# Side-chain changes in a nanobody against 3-hydroxybutyryl-CoA dehydrogenase

A lone proline, set in a strand beside helices rich in charged residues, marked the site studied here. The target was 3-hydroxybutyryl-CoA dehydrogenase from Geobacillus, possibly a single domain of it, and the binder was a 115-residue nanobody. All structures and all shifts in binding were computed, and none was checked by measurement.

Target sequence: MAETIAVIGAGVMGSGIAQTAAMAGKTVHFYDVSETALQNGLASVEKSLRRFVKAGQLSEQEAEAALGRIRPATGSARRSFCASSLKPGI

Starting binder: EVQLVESGGGLVQTGDSLRLSCAASGSIAGAEYMAWFRQAPGKQRELVARVYSDGFTYYADFAKVRFTISRDTAKQTVYLQMSSLRPEDTAVYYCAVVLRSPLYWGQGTQVTVSS

Folding the sequences together gives this model.
């Protein structure tokens, strides 16, 4: 059963955490109040995974699957993801 | 059990616009995202754009200004509106859907842009 985590904040650290967790097979709810920060964070992850693909360290399919596990959310979606996506007791 | 069928490709001239469609024949109600990719001869397949289940969109740098991804949930169809087309946009364009797992791909539609 794949574990689901939430990453609050799409800065440098948050983007790195989201990438690492998604590559490990986890579903990541990737939240920021700023859509611009989410776009930049996703771009950072995409660029990083593309470098792995170009180097032959990751297949195209593996990179797209990891990116598909990262679920961006802004604004009003935050409460829905946090309430419904996190395990009880966090 | 999801089949994706792209349409709308063809031969156009530099500066033209073209709208690609990708229709799903199975249910994609739970899809994480739908996407367009493209592959030019001799090159790796590359992302063009994604639209997520909540409407969030993401574009590759080359597509940010000239291309728009959208979807029609009722028709289970994703679109790619391409404008100001250039010869370097010549490629087979593929639709993809992530429905938990696996990733589903369409057969592709050829877009050719002449100078």
């Amino acid at each position: 059963m794949a574990e689901t985590i939430a990453v609050i904040g799409a800065g440098v650290m948050g983007s790195g955490i989201a990438q690492t967790a998604a590559m490990a097979g986890k579903t990541v709810h990737f939240y920021d109040v700023s859509e611009t920060a989410l776009q930049n964070g996703l771009a950072s992850v995409e660029k990083s995974l593309r470098r792995f693909v170009k180097a032959g360290q990751l297949s195209e399919q593996e990179a797209e699957a990891a990116l598909g596990r990262i679920r961006p959310a802004t604004g009003s979606a935050r409460r829905s993801f946090c309430a419904s996506s996190l395990k009880p007791g966090i | 059990e999801v089949q994706l069928v792209e349409s709308g490709g063809g031969l156009v001239q530099t500066g033209d616009s073209l709208r690609l469609s990708c229709a799903a024949s199975g249910s994609i109600a739970g899809a994480e995202y739908m996407a367009w990719f493209r592959q030019a001869p001799g090159k790796q397949r590359e992302l063009v754009a994604r639209v997520y289940s909540d409407g969030f969109t993401y574009y590759a740098d080359f597509a940010k200004v000239r291309f728009t991804i959208s979807r029609d949930t009722a028709k289970q169809t994703v679109y790619l509106q391409m404008s100001s087309l250039r010869p370097e946009d010549t490629a087979v364009y593929y639709c993809a859907v992530v429905l938990r797992s696996p990733l589903y791909w369409g057969q592709g539609t050829q877009v050719t842009v002449s100078s």

Numbering runs sequentially along each chain, without an antibody scheme. At the start, binder Y33, F37 and R50 gathered around target E64, while binder E32 paired with target R71. Y52, F56 and Y58 of CDR2 covered the surface from the proline, target P72, to the helix bearing L42. Each round altered the best design so far, called the baseline.

## Round 1: D54S and Y58Q

The predicted effect of D54S and Y58Q on binding was about neutral. In CDR2, D54 had only grazed target P72 and A73, whereas serine hydrogen-bonded to the P72 backbone. Glutamine at 58 traded the tyrosine's packing on target L42, A43 and E46 for a hydrogen bond to E46. The polar gains may have offset the lost packing. Neither change was kept.

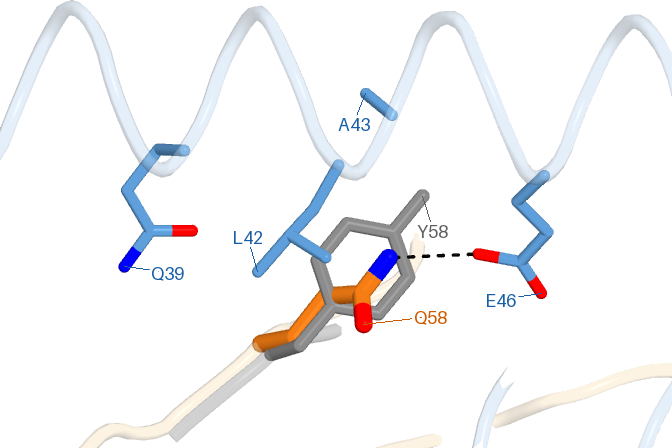
Y58Q near target Q39, L42, A43 and E46, with the old side chain gray, the new one orange and target residues blue. Here and below, any dashes link polar atoms that lie close in one sampled model; a bond that most other predictions lack is treated as absent in the text.

## Round 2: Y52W

Carrying Y52W, the binder was predicted to bind better than the baseline. Tyrosine at this CDR2 position had rested on target P72. Tryptophan preserved that contact and added a hydrogen bond to the backbone of target I70. An indole offers both a broad face for a proline ring and an NH for a backbone carbonyl, which probably suited this strand. W52 entered the baseline.

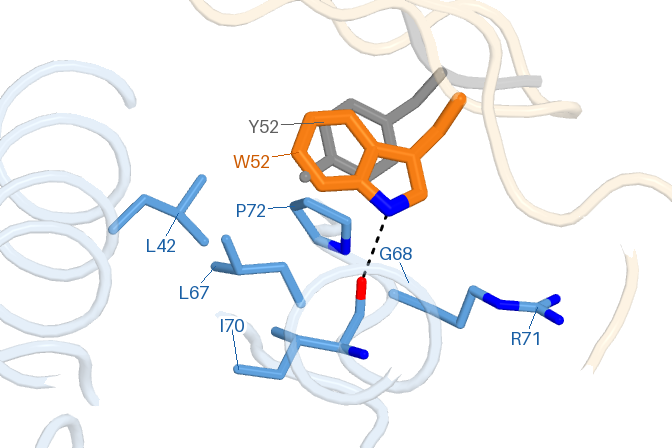
Y52W beside target L42, L67, G68, I70, R71 and P72.

## Round 3: Y33R and S101N

Following Y33R and S101N, the binder was expected to hold the target far less tightly, and no reliable complex emerged. Y33 in CDR1 had hydrogen-bonded to the side chain and backbone of target E64 while lying against E64, L67 and G68. S101 in CDR3 had merely brushed target A65. Loss of the tyrosine seemed the likelier cause, although the changes were not separated. Both were discarded.

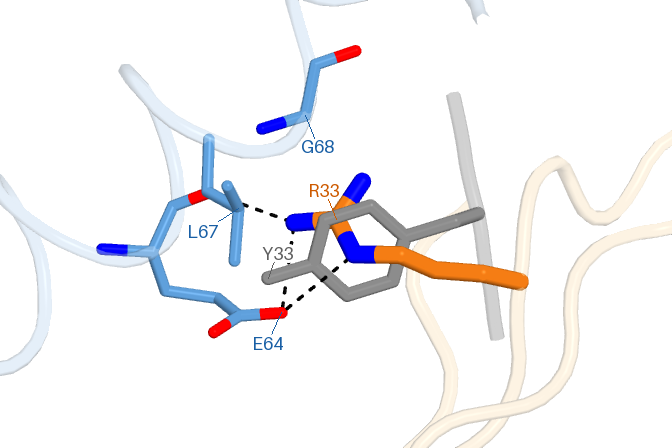
Y33R with target E64, L67 and G68.

## Round 4: F56E

With F56E applied, modelled binding was sharply reduced, leaving no dependable pose. The CDR2 phenylalanine had covered target L38, Q39, L42 and P72. Glutamate presumably put a charge on this largely nonpolar patch, close to the acidic target E35, while removing the ring that covered it. F56 stayed.

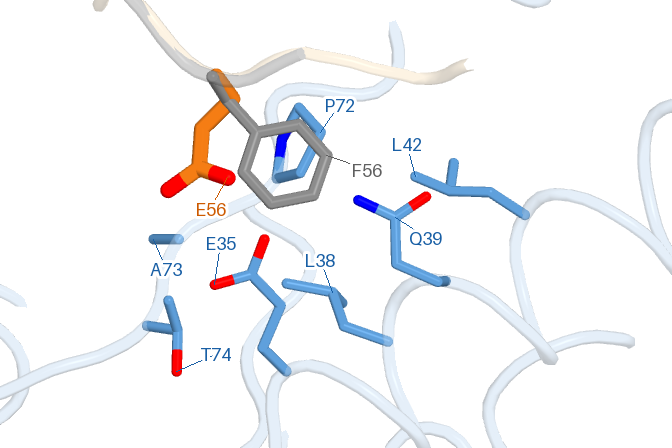
F56E laid onto the earlier design's pose, near target E35, L38, Q39, L42, P72 and T74.

## Round 5: E32K

E32K was classed as affinity-enhancing in the prediction. In the baseline, this CDR1 glutamate lay against target G68 and hydrogen-bonded to the R69 backbone, no longer showing its initial salt bridge. Lysine kept only the G68 contact, while binder framework residue W105 came to rest on target E60. The local contacts did not explain the gain. K32 was carried forward.

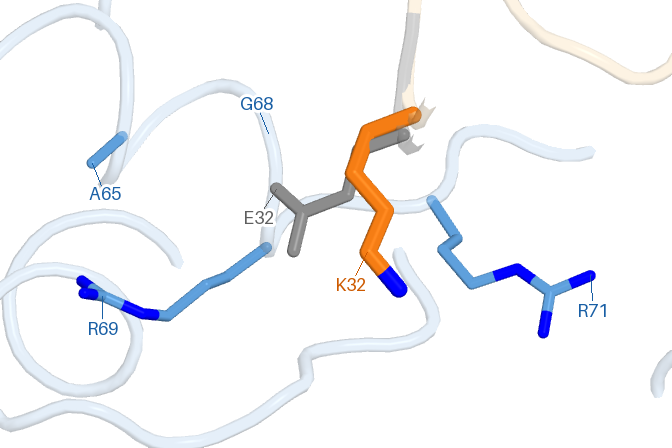
E32K beside target A65, G68, R69 and R71.

## Round 6: F56Y

The computed effect of F56Y on binding was roughly neutral. Tyrosine retained the packing on target L38, Q39, L42 and P72, extended it to E35, and hydrogen-bonded to E35 and Q39. The ring appeared to matter most, with the new bonds perhaps only repaying the cost of taking polar groups out of water. The baseline kept F56.

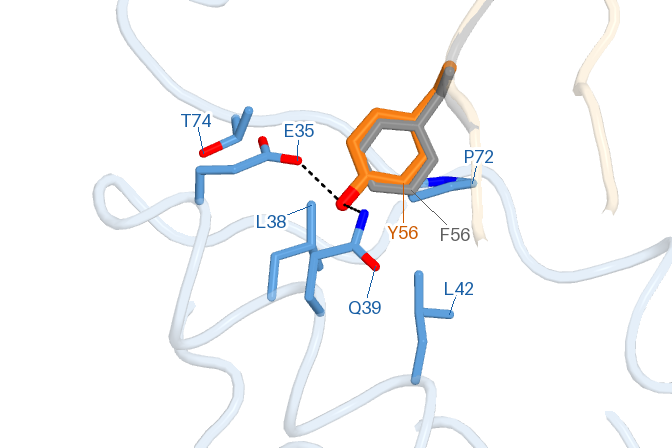
F56Y among target E35, L38, Q39, L42, P72 and T74.

## Round 7: W52N and D54H

Carrying W52N and D54H, the binder was severely impaired in predicted binding and could not be placed with confidence. W52 had supplied the contact with target P72 and the bond to the I70 backbone, whereas D54 had scarcely reached P72. Asparagine probably could not replace the indole's surface, but a penalty from histidine was not excluded. Neither was adopted.

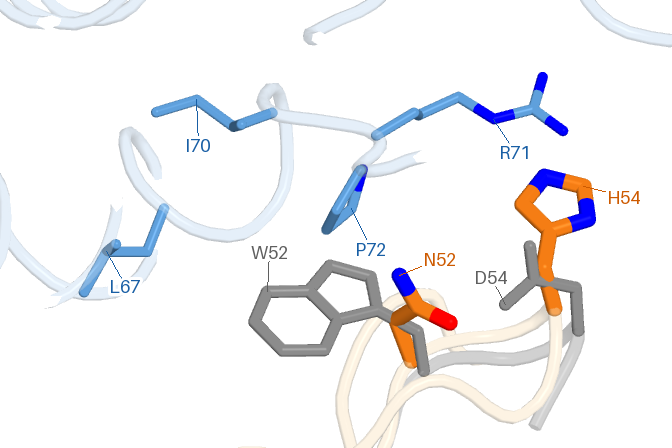
W52N and D54H laid onto the earlier design's pose, near target L67, I70, R71 and P72.

## Round 8: R50D

Following R50D, the binder was predicted to bind far less tightly, and no credible pose was found. Binder R50, in CDR2, had formed salt bridges with target E46 and E64. Aspartate put a short, negative side chain between these acids, presumably turning attraction into repulsion. The arginine was retained.

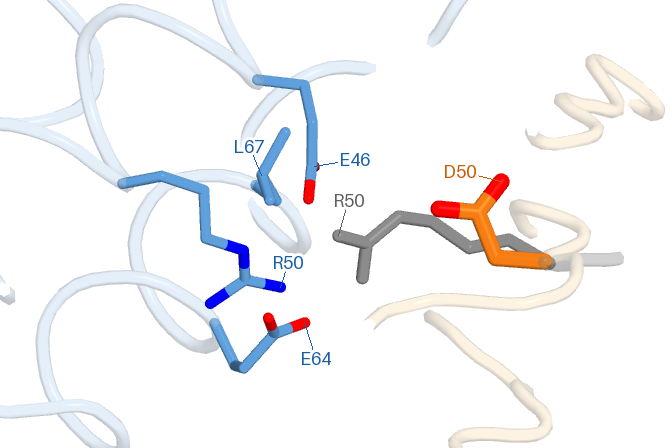
Binder R50D laid onto the earlier design's pose, with target E46, R50, E64 and L67.

## Round 9: L103I

With L103I applied, binding was expected to be more or less maintained. Both isomers packed against target Q61 and E64 from CDR3, suggesting that an aliphatic side chain of this size fitted however it branched. The baseline was unchanged.

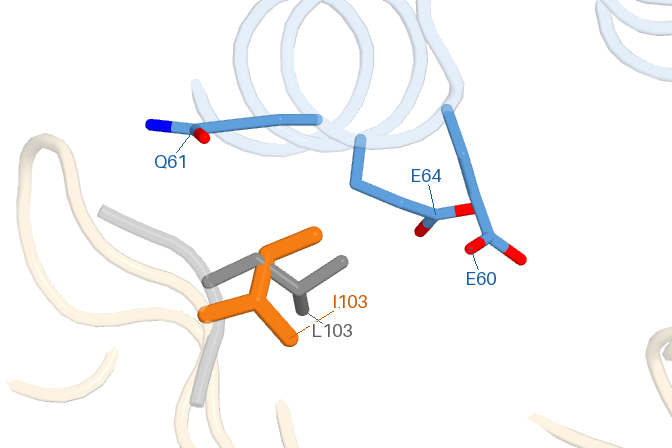
L103I near target E60, Q61 and E64.

## Round 10: R100D and S101P

R100D and S101P together were predicted to enhance affinity. In CDR3, R100 had made no lasting target contact, whereas aspartate packed on target R69 and formed a salt bridge with it. S101 had skimmed target A65, and with proline there the backbone hydrogen-bonded to target Q61. Charge matching and a stiffer loop were both plausible causes, and neither was isolated. The pair joined the baseline.

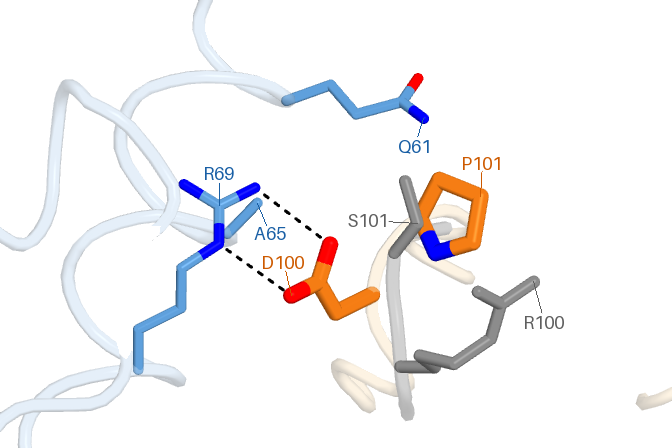
R100D and S101P with target Q61, A65 and R69.

## Round 11: W52Y

The modelled effect of W52Y on binding was negative. The restored tyrosine still lay on target P72 but lacked the hydrogen bond to the I70 backbone. This mirrored round 2 and supported the inference that the indole contributed more than aromatic packing alone. W52 remained.

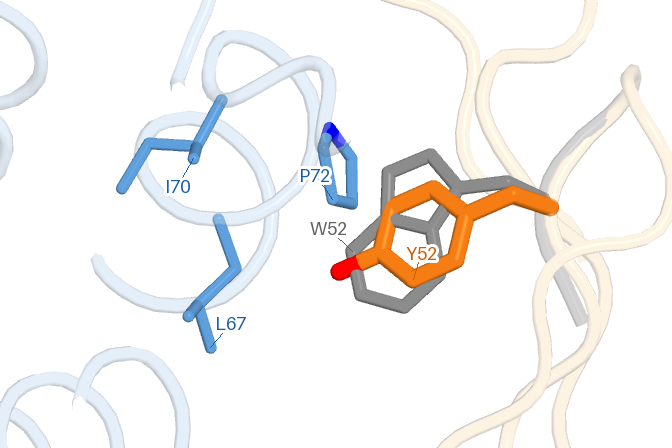
W52Y beside target L67, I70 and P72.

## Round 12: R50H

Carrying R50H, the binder was computed to be far weaker than the baseline, with no trustworthy pose. Binder R50 had bridged target E46 and E64 and leaned on L67. Histidine is shorter and mostly uncharged at neutral pH. Taken with R50D, this suggested that avoiding repulsion was not enough and that the position needed a long, positive side chain. The change was dropped.

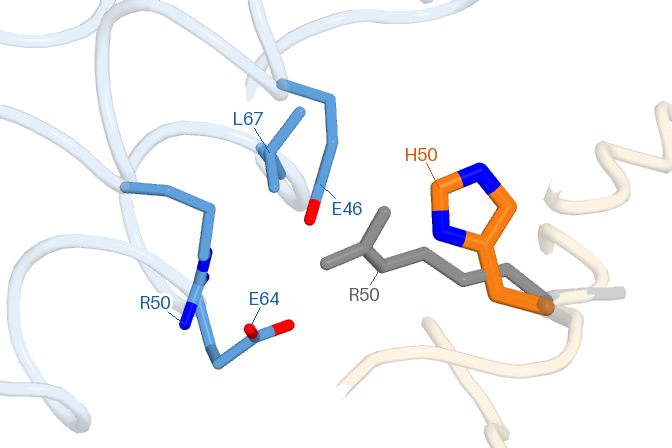
Binder R50H laid onto the earlier design's pose, with target E46, R50, E64 and L67.

## Round 13: L103F

Following L103F, the binder was expected to bind less tightly. Phenylalanine met target Q61 and E64 as leucine had, but binder W105 lost its contact with target E60. Since isoleucine had been tolerated, the bulkier ring may have displaced this edge of the interface. L103 was kept.

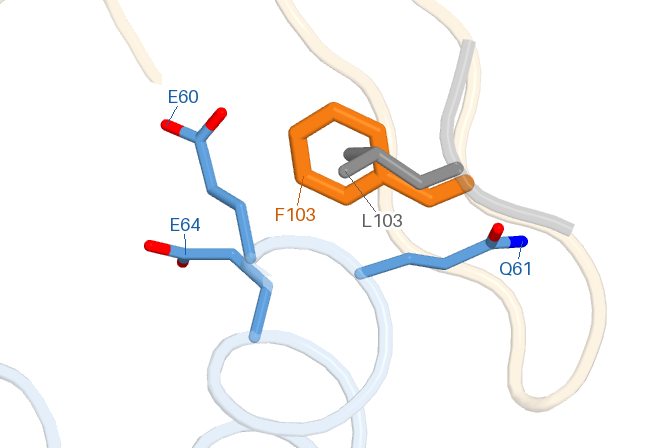
L103F near target E60, Q61 and E64.

## Round 14: Y58S

With Y58S applied, predicted binding was reduced. Tyrosine had covered target L42 and A43, whereas serine made only glancing contact with Q39. Binder F37 and W105 also parted from target E64 and E60, respectively. Serine was probably too short either to pack on the helix or to reach E46, as glutamine had in round 1. Y58 stayed.

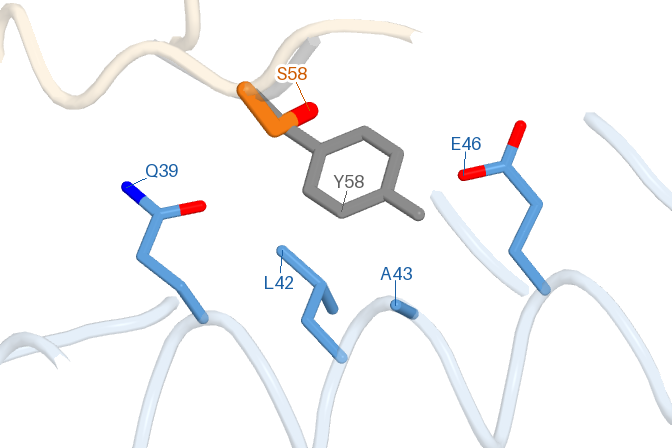
Y58S beside target Q39, L42, A43 and E46.

## Round 15: D54E and F56Y

D54E with F56Y was classed as affinity-enhancing in the computation. D54 had hardly touched target P72, but the longer glutamate formed a salt bridge with target R71. Binder S53 gained a hydrogen bond to R71 and K32 packed against it, while F37 lost contact with target E64. Y56 again added bonds to target E35 and Q39 to the ring's packing. Its neutral result in round 6 pointed toward E54 as the cause, although the baseline had since changed and the two may have cooperated. Both were carried forward.

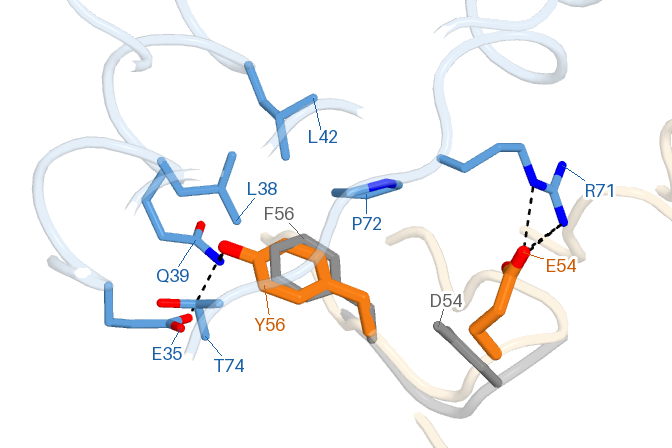
D54E and F56Y with target E35, L38, Q39, L42, R71, P72 and T74.

## Round 16: V98S

The predicted effect of V98S on binding was positive. Valine in CDR3 had pressed on target E64, which serine only grazed. Binder Y33 and F37 now packed on E64, and W52 gained a hydrogen bond to the target L67 backbone. The smaller, polar side chain may have let its neighbours settle closer around the glutamate. S98 was adopted.

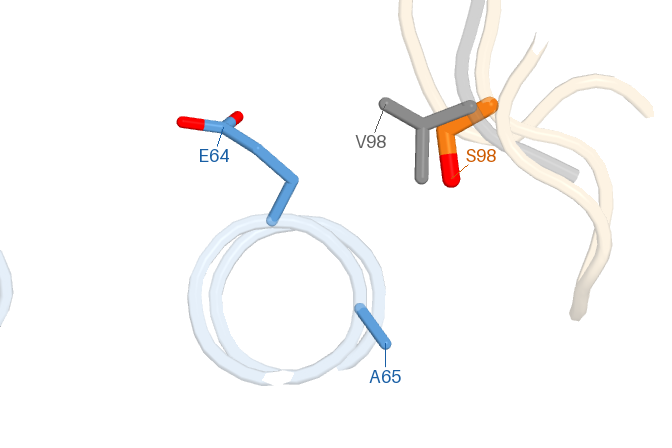
V98S near target E64 and A65.

## The best design

The round 16 design was the best overall, with a confidently modelled interface and far better predicted binding than the start. It carried E32K, Y52W, D54E, F56Y, V98S, R100D and S101P.

Final binder: EVQLVESGGGLVQTGDSLRLSCAASGSIAGAKYMAWFRQAPGKQRELVARVWSEGYTYYADFAKVRFTISRDTAKQTVYLQMSSLRPEDTAVYYCAVSLDPPLYWGQGTQVTVSS

In this model, binder framework residue R45 formed a salt bridge with target E60. The contacts made by D100 and P101 in round 10 were no longer evident, and binder K32 sat close to the like charge of target R71.

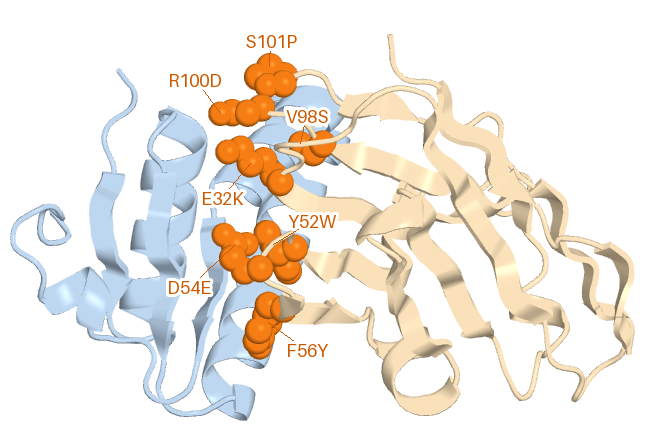
The final complex, with the target pale blue, the binder pale orange and side chains that differ from the start as orange spheres.

## What the predictions favored

The predictions favored a core of arginine at binder position 50, between target E46 and E64, surrounded by aromatic side chains. Tryptophan suited 52, where it met target P72 and the nearby backbone. Phenylalanine or tyrosine suited 56, over the target's L38 and L42 patch, and tyrosine at 58 covered L42 and A43. Tyrosine at 33 also appeared important at target E64, although it was replaced only in a paired change.

Around this core, the models favored a small serine at 98, leucine or isoleucine at 103 and, for unclear reasons, lysine at 32. Glutamate at 54, facing target R71, was supported only alongside Y56, and aspartate at 100 only alongside P101. They disfavored aspartate or histidine at 50, an acid at 56, rings smaller than tryptophan's at 52, a very short side chain at 58 and a bulky ring at 103.